The starting design is a nanobody that sits against a SnoaL-like domain-containing protein from Alphaproteobacteria, covering a patch of helices and loops mainly with its CDR2 and CDR3. All structures and binding outcomes here come from computation, not measurement.

Target: MTVKLPQPLVDYFAAKNRHDIDGMLIPFSPHATVRDEGKTHQGAVAIRDWMEATTRKYRVTVEVADATADGNAWRVAGIVSGNFPGSPATLHYNFTLADEGITRLDIGA

Starting design: QLQLVESGGGLVQAGGSMRLSCAASRNVAGLFVGWHRQAPGKQRELVAKIYGEATYYADSVKGRFTISRDNTKNTVYLQMNSLKVEDTAVYYCAAFDILSSTTYWGQGTQVTVSS

Modelled complex:
């Protein structure tokens, strides 16, 4: 990896690998949007519920393989391992950052 | 309804320490609680926040400031060490209730760091 991740993203992935829901949520703006698996999760309650459900179901861990910055947008390629068919798989995490932390996250293949 | 009252501000020399308190009118153990600050002529900015046991800090204060919570006193603290003149601002306590999507603000307390 040639680009150092901003601290909110470091915190998010570290907490995700610990399955620590509060730690995953704190780097987000309470008004943030997450899009994953074709569904949109708006605001802190919906995002926390999404984090709890996906962690419970998949127990994922992520190894960051690559990251690219473009202004306040960050594209992170992660090697994701978990309880799902086809594990491990490479997923792309597209973050938007602002002063209060992560304001948008789009996850895709 | 939630009321927040900040205290502990004042004048301090650069390099010094100060602790701010945010007393809540009820239990805040389920809320995002944070400190924001506004320097003259600037927009209000996040300083630190706490949710559960997780904490988050702005880059400008990381390593110098510590946010903590005492649930038995419904109080959130901001310990500020190694203060710099650029930390001079009005500091506001804020709480966000994720269930109601409501943000509550305190009145603010002035922190002035002199060189």
């Amino acid at each position: 990896m040639t680009v150092k991740l901003p601290q909110p993203l470091v915190d998010y992935f570290a907490a995700k690998n610990r399955h620590d829901i509060d730690g995953m949520l704190i780097p987000f703006s309470p008004h943030a949007t997450v899009r994953d698996e074709g569904k949109t999760h708006q605001g802190a309650v919906a995002i926390r519920d999404w984090m709890e459900a996906t962690t419970r179901k998949y127990r994922v861990t992520v190894e960051v393989a690559d990251a690219t910055a473009d202004g306040n947008a960050w594209r992170v390629a992660g090697i994701v391992s978990g309880n799902f068919p086809g594990s491990p798989a490479t997923l792309h995490y597209n973050f938007t950052l602002a002063d209060e932390g992560i304001t948008r996250l789009d996850i895709g293949a | 309804q939630l009321q927040l009252v900040e205290s502990g501000g004042g004048l301090v020399q650069a390099g010094g320490s100060m602790r701010l308190s945010c007393a809540a009118s009820r239990n805040v153990a389920g809320l995002f609680v944070g400190w924001h600050r506004q320097a003259p002529g600037k927009q209000r900015e996040l300083v630190a926040k706490i949710y559960g046991e997780a904490t988050y800090y702005a880059d400008s204060v990381k390593g110098r400031f510590t946010i903590s919570r005492d649930n038995t006193k419904n109080t959130v603290y901001l310990q500020m060490n190694s203060l710099k003149v650029e930390d001079t601002a009005v500091y506001y306590c804020a709480a966000f209730d994720i269930l109601s999507s409501t943000t509550y603000w305190g009145q603010g307390t002035q922190v002035t760091v002199s060189s």

Numbering is sequential along each chain and follows no antibody scheme. In the binder's CDR2, K49 hydrogen-bonds to the backbone of target I26, F28 and E100, while Y51 lies against target D22 and L25 and hydrogen-bonds to R48. In CDR3, F96 rests on target P30 and H31, and I98 on target A44 and V45. Each mutant is made from, and compared with, the best binder so far, called the parent sequence.

What would you expect from Y56A, which removes a CDR2 ring lying against target P8 and P27?

Result: Expect roughly unchanged binding, so the parent sequence stays. A56 only grazes target I26, which suggests that the ring's proline contacts bring little net benefit.

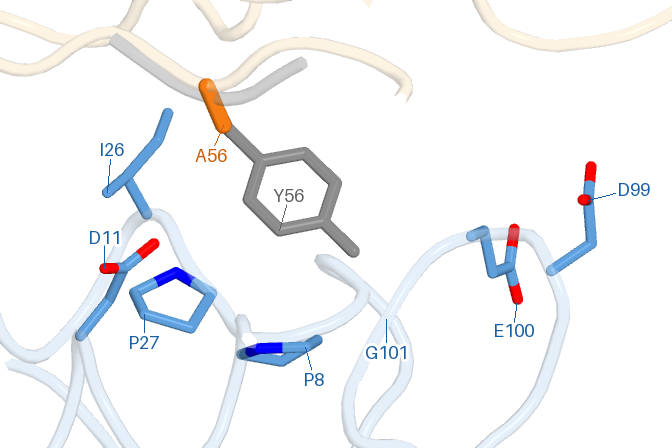
Y56A is shown near target P8, I26 and P27, with the old side chain gray, the new one orange and target residues blue. In every panel, a dashed line is a polar contact in that particular model; the description keeps to bonds found in a majority of the models.

Do F32I and L99V together strengthen binding? F32 in CDR1 rests on target L25 and I26, and L99 in CDR3 brushes target V45.

Result: Yes, predicted binding strengthens, and both mutations are kept. I32 has no lasting target contact, and V99 still brushes V45. Binder Y51 gains contact with target I26 but loses its hydrogen bond to R48. CDR2 may be settling differently, though neither mutation can be credited alone.

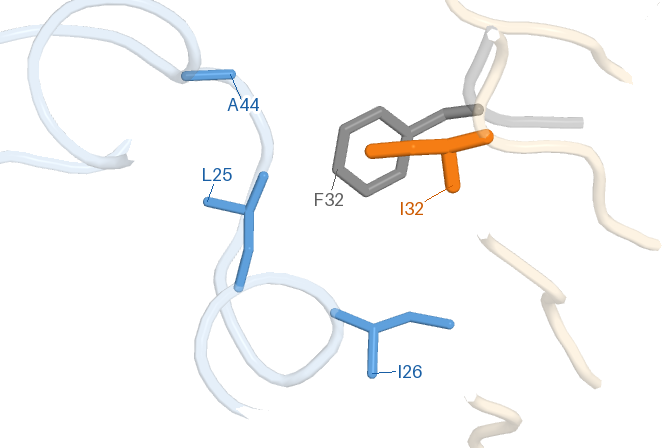
F32I is shown with target L25, I26 and A44.

Suppose T55Y is introduced in CDR2, where threonine only skims target I26. What happens to binding?

Result: Predicted binding decreases, and T55 stays. The tyrosine also just skims I26, while binder A54 loses contact with target D22. The larger side chain may disturb its neighbor.

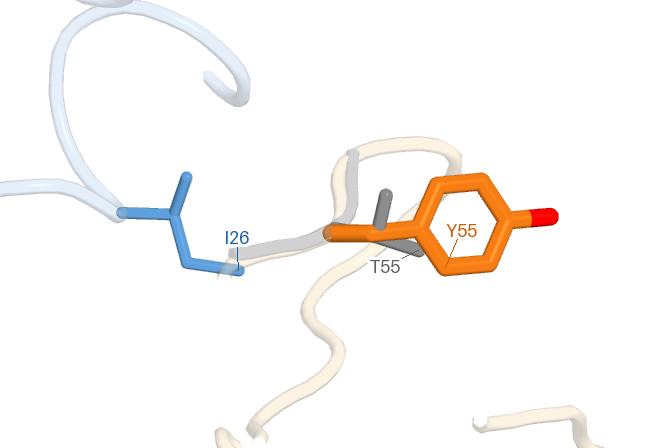
T55Y is shown beside target I26.

Would Y56A hurt the grip of the current parent sequence, in which Y56 lies against target P8, I26 and P27?

Result: No, it is predicted to improve it, and A56 is kept. Alanine sits against target I26, and binder framework residue K62 gains a hydrogen bond to target Q7. A small residue may allow a closer fit. This mutation made little difference before F32I and L99V, so its value depends on the surrounding sequence.

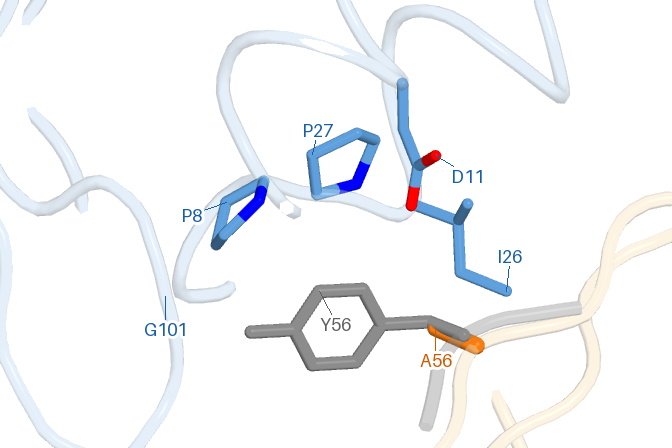
Y56A is shown with target P8, D11, I26 and P27.

What would you expect if A56D put a charge on that contact with target I26?

Result: Expect much weaker binding, so A56 stays. No reliable bound arrangement emerges. A carboxylate probably pays heavily for shedding water beside a hydrophobic side chain.

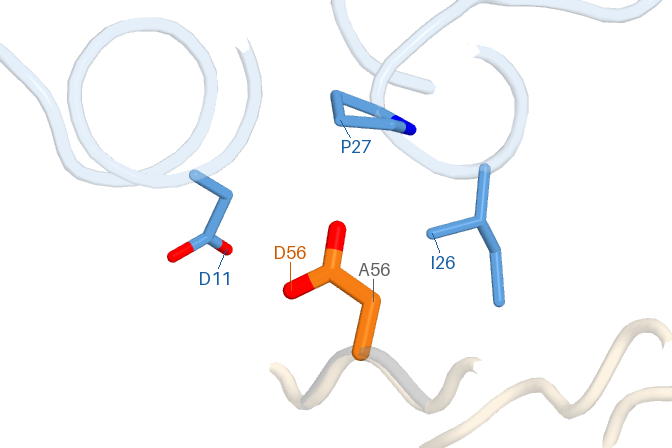
A56D is laid onto the parent's pose near target D11, I26 and P27.

Does A54V, which enlarges a CDR2 residue nestled against target D22 and I26, strengthen binding?

Result: No, predicted binding gets far weaker, and A54 stays. The mutant cannot be placed on the target with confidence. There may be room for a methyl group here but not for a branched side chain.

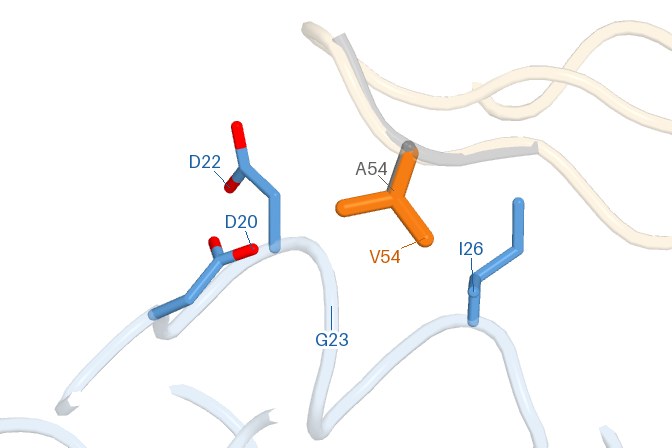
A54V is laid onto the parent's pose near target D22, G23 and I26.

Suppose G52Y adds a ring in CDR2, where glycine hardly reaches target D22. What happens to binding?

Result: Predicted binding increases, and Y52 joins the parent sequence. The tyrosine lies against D22, probably covering surface that glycine leaves open.

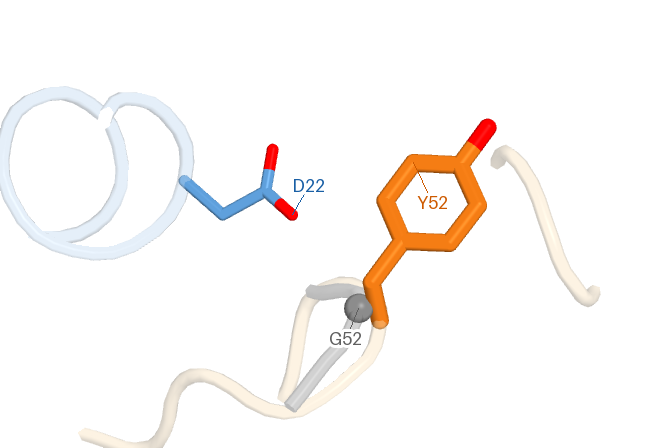
G52Y is shown beside target D22.

Would Y51R hurt the binder's grip? The tyrosine it replaces spans target D22, L25 and I26.

Result: Yes, it is predicted to weaken it greatly, and Y51 stays. No convincing complex emerges. Arginine could in principle pair with D22, but it is probably a poor substitute for a ring against L25 and I26.

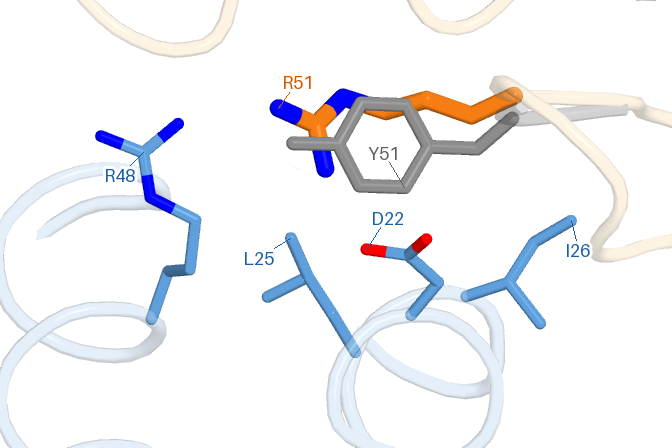
Y51R is laid onto the parent's pose among target D22, L25, I26 and R48.

What would you expect from K49A? The lysine leans on target I26 and hydrogen-bonds to the backbone of I26, F28 and E100.

Result: Expect far weaker binding, so K49 stays. The mutant has no dependable position on the target. Lysine's ammonium group can donate hydrogen bonds to several backbone carbonyls at once, an anchor that alanine presumably cannot replace.

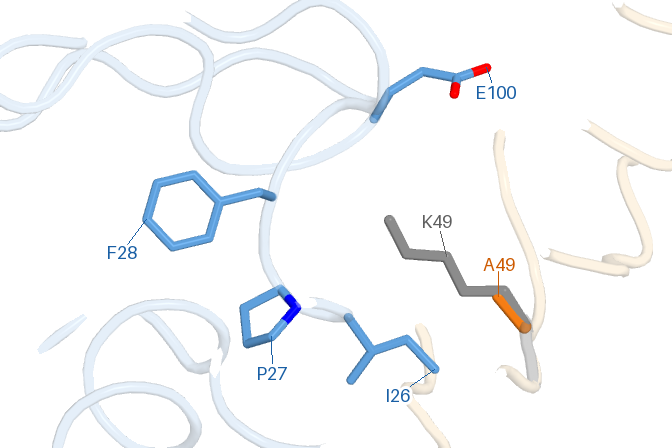
K49A is laid onto the parent's pose near target I26, F28 and E100.

Does Y52L, which swaps the ring on target D22 for an aliphatic side chain, strengthen binding?

Result: No, predicted binding gets much weaker, and the mutation is dropped. Leucine still touches D22, so the contacts alone do not explain the loss. A flat ring may fit better than a branched chain.

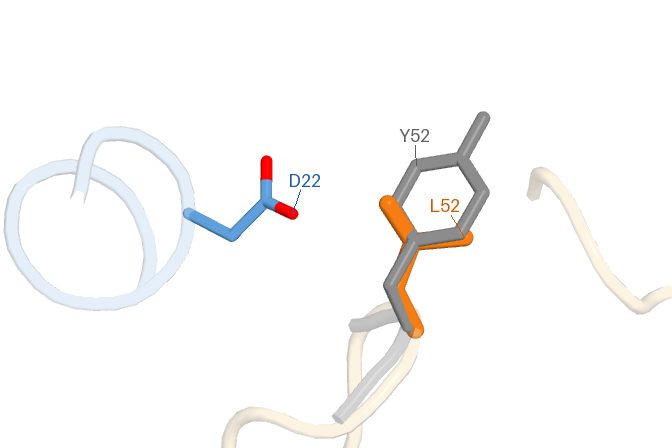
Y52L is shown beside target D22.

Suppose I50V and Y51R are introduced together in CDR2. I50 grazes target I26, and Y51 covers target D22, L25 and I26. What happens to binding?

Result: Predicted binding falls sharply, and neither mutation is kept. The bound arrangement is again uncertain. Y51R alone has a similar effect, so this mutant says little about I50V.

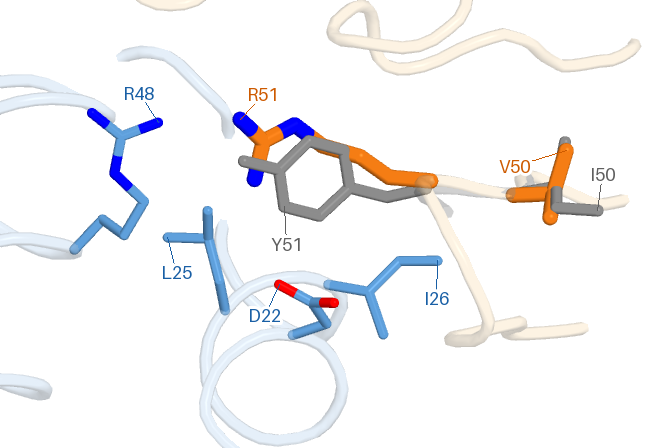
I50V and Y51R are laid onto the parent's pose near target D22, L25, I26 and R48.

Would Y52A, which trims the ring on target D22 to a methyl group, hurt the binder's grip?

Result: Yes, it is expected to weaken it, and the parent sequence stays. Alanine still meets D22, probably over a smaller area. It costs less than leucine does, so size alone does not seem to govern this position.

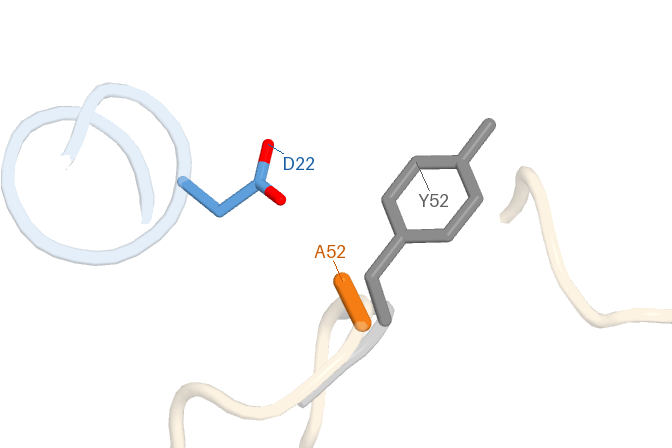
Y52A is shown beside target D22.

What would you expect if Y52F removed just the hydroxyl from that ring on target D22?

Result: Expect stronger binding, and F52 is carried forward. The ring stays against D22, and binder framework residue H36 gains contact with target E100. The aromatic ring appears to be the useful part, and the hydroxyl may carry a desolvation cost.

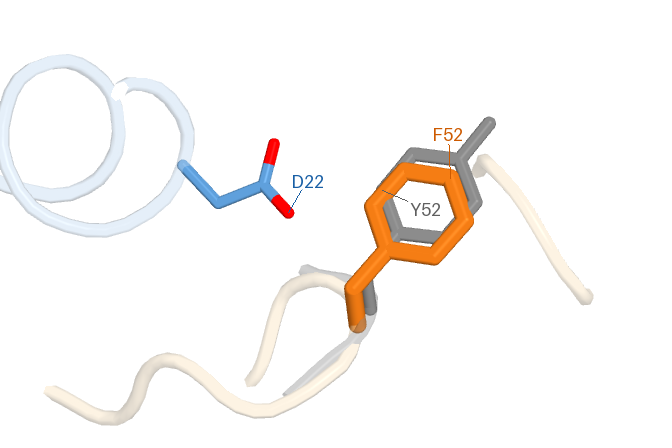
Y52F is shown beside target D22.

Does I50V alone strengthen binding, at a position that only brushes target I26?

Result: No, predicted binding stays about the same, and I50 remains. Valine brushes I26 too, while binder K62 loses its packing against target Q7. This supports Y51R as the main problem in the earlier pair.

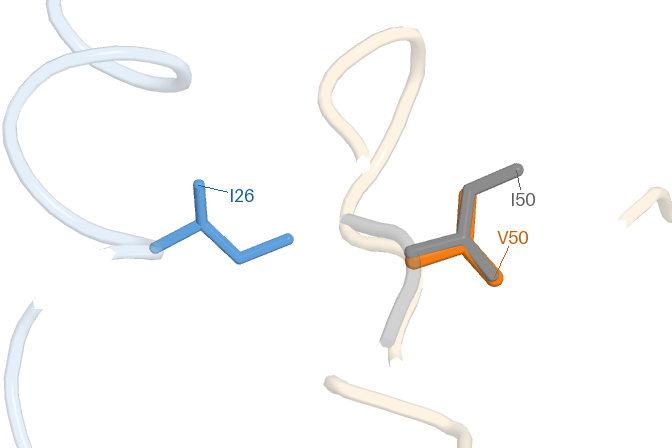
I50V is shown beside target I26.

Suppose F52R replaces the ring on the target's acidic D22 with a positive charge. What happens to binding?

Result: Predicted binding decreases steeply, and F52 stays. Arginine lies against D22 and forms a salt bridge with it, but also comes close to target R48, and binder H36 loses contact with target E100. Repulsion and the loss of the ring probably outweigh the new ion pair.

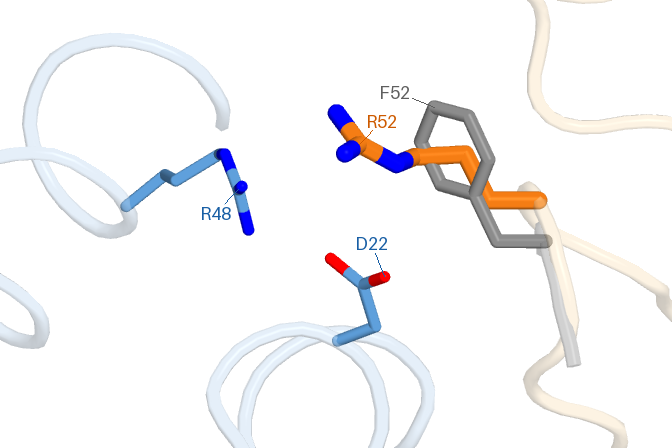
F52R is shown with target D22 and R48.

Would F96Y and V99K together hurt the binder's grip? In CDR3, F96 rests on target P30 and H31, and V99 skims target V45.

Result: Yes, they are predicted to weaken it greatly, and both are dropped. The new residues touch the same partners, while binder H36 loses contact with target E100. Added polarity near a largely nonpolar surface may be costly, but the contacts give no clear explanation, and neither mutation can be singled out.

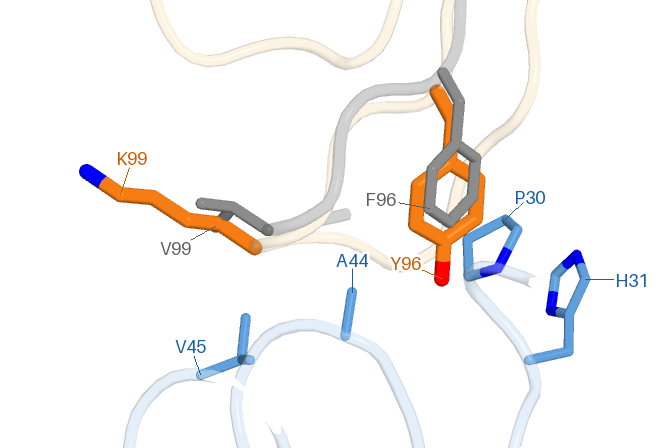
F96Y and V99K are shown with target P30, H31, A44 and V45.

What would you expect from L31W, at a CDR1 position with no consistent target contact?

Result: Expect stronger binding, and W31 is kept. Tryptophan makes no consistent contact either. Binder F96 gains contact with target A44, while binder K62 loses packing against target Q7 but has its hydrogen bond to it. The benefit is probably indirect, perhaps through the positioning of CDR3.

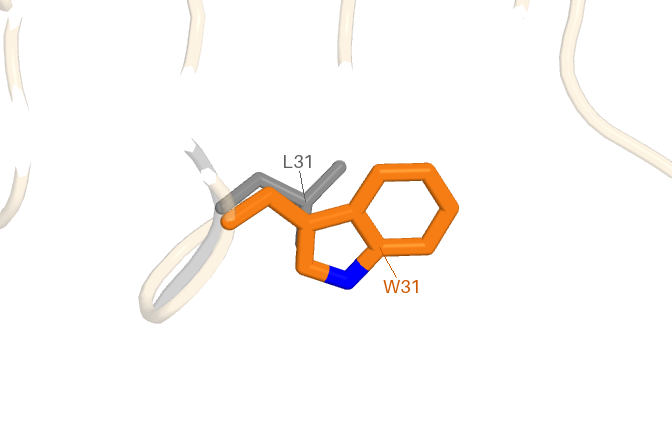
L31W is shown with no target residue close enough to draw.

This mutant is the best design overall. It carries L31W, F32I, G52F, Y56A and L99V, has a confidently modelled interface, and is predicted to bind far better than the start.

Final design: QLQLVESGGGLVQAGGSMRLSCAASRNVAGWIVGWHRQAPGKQRELVAKIYFEATAYADSVKGRFTISRDNTKNTVYLQMNSLKVEDTAVYYCAAFDIVSSTTYWGQGTQVTVSS

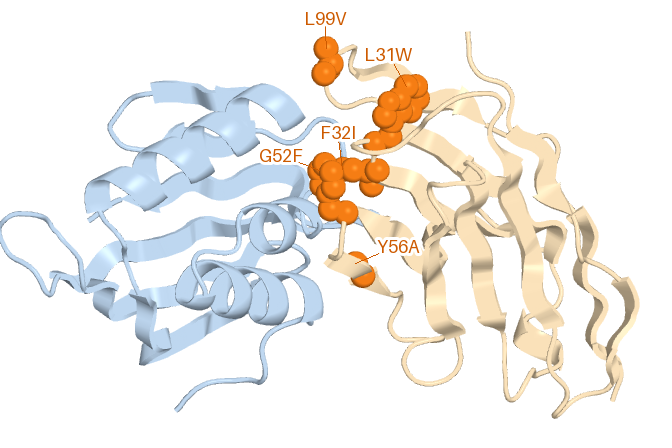
The whole final complex is shown with the target pale blue, the binder pale orange and the side chains that differ from the start as orange spheres.

Against this target, the predictions favor a CDR2 fitted closely around target D22, L25 and I26. On the binder, that means lysine at 49 to reach the target backbone and tyrosine at 51, which in the final design again hydrogen-bonds to target R48. It also means an aromatic ring at 52, preferably phenylalanine, and small alanines at 54 and 56. In CDR3, hydrophobic F96 and I98 cover target P30, A44 and V45. The binder's framework adds H36 and L46 against target E100, a backbone hydrogen bond from L46 to target D99, and K62 at target Q7. Binder W31, and I32 paired with V99, are favored despite making little direct contact.

The predictions disfavor extra bulk at binder positions 54 and 55, aspartate at 56, alanine at 49, arginine at 51, nonaromatic residues at 52, and the more polar combination of Y96 and K99. Although target D22 is acidic, they favor covering it with a ring over pairing it with an arginine that also approaches target R48.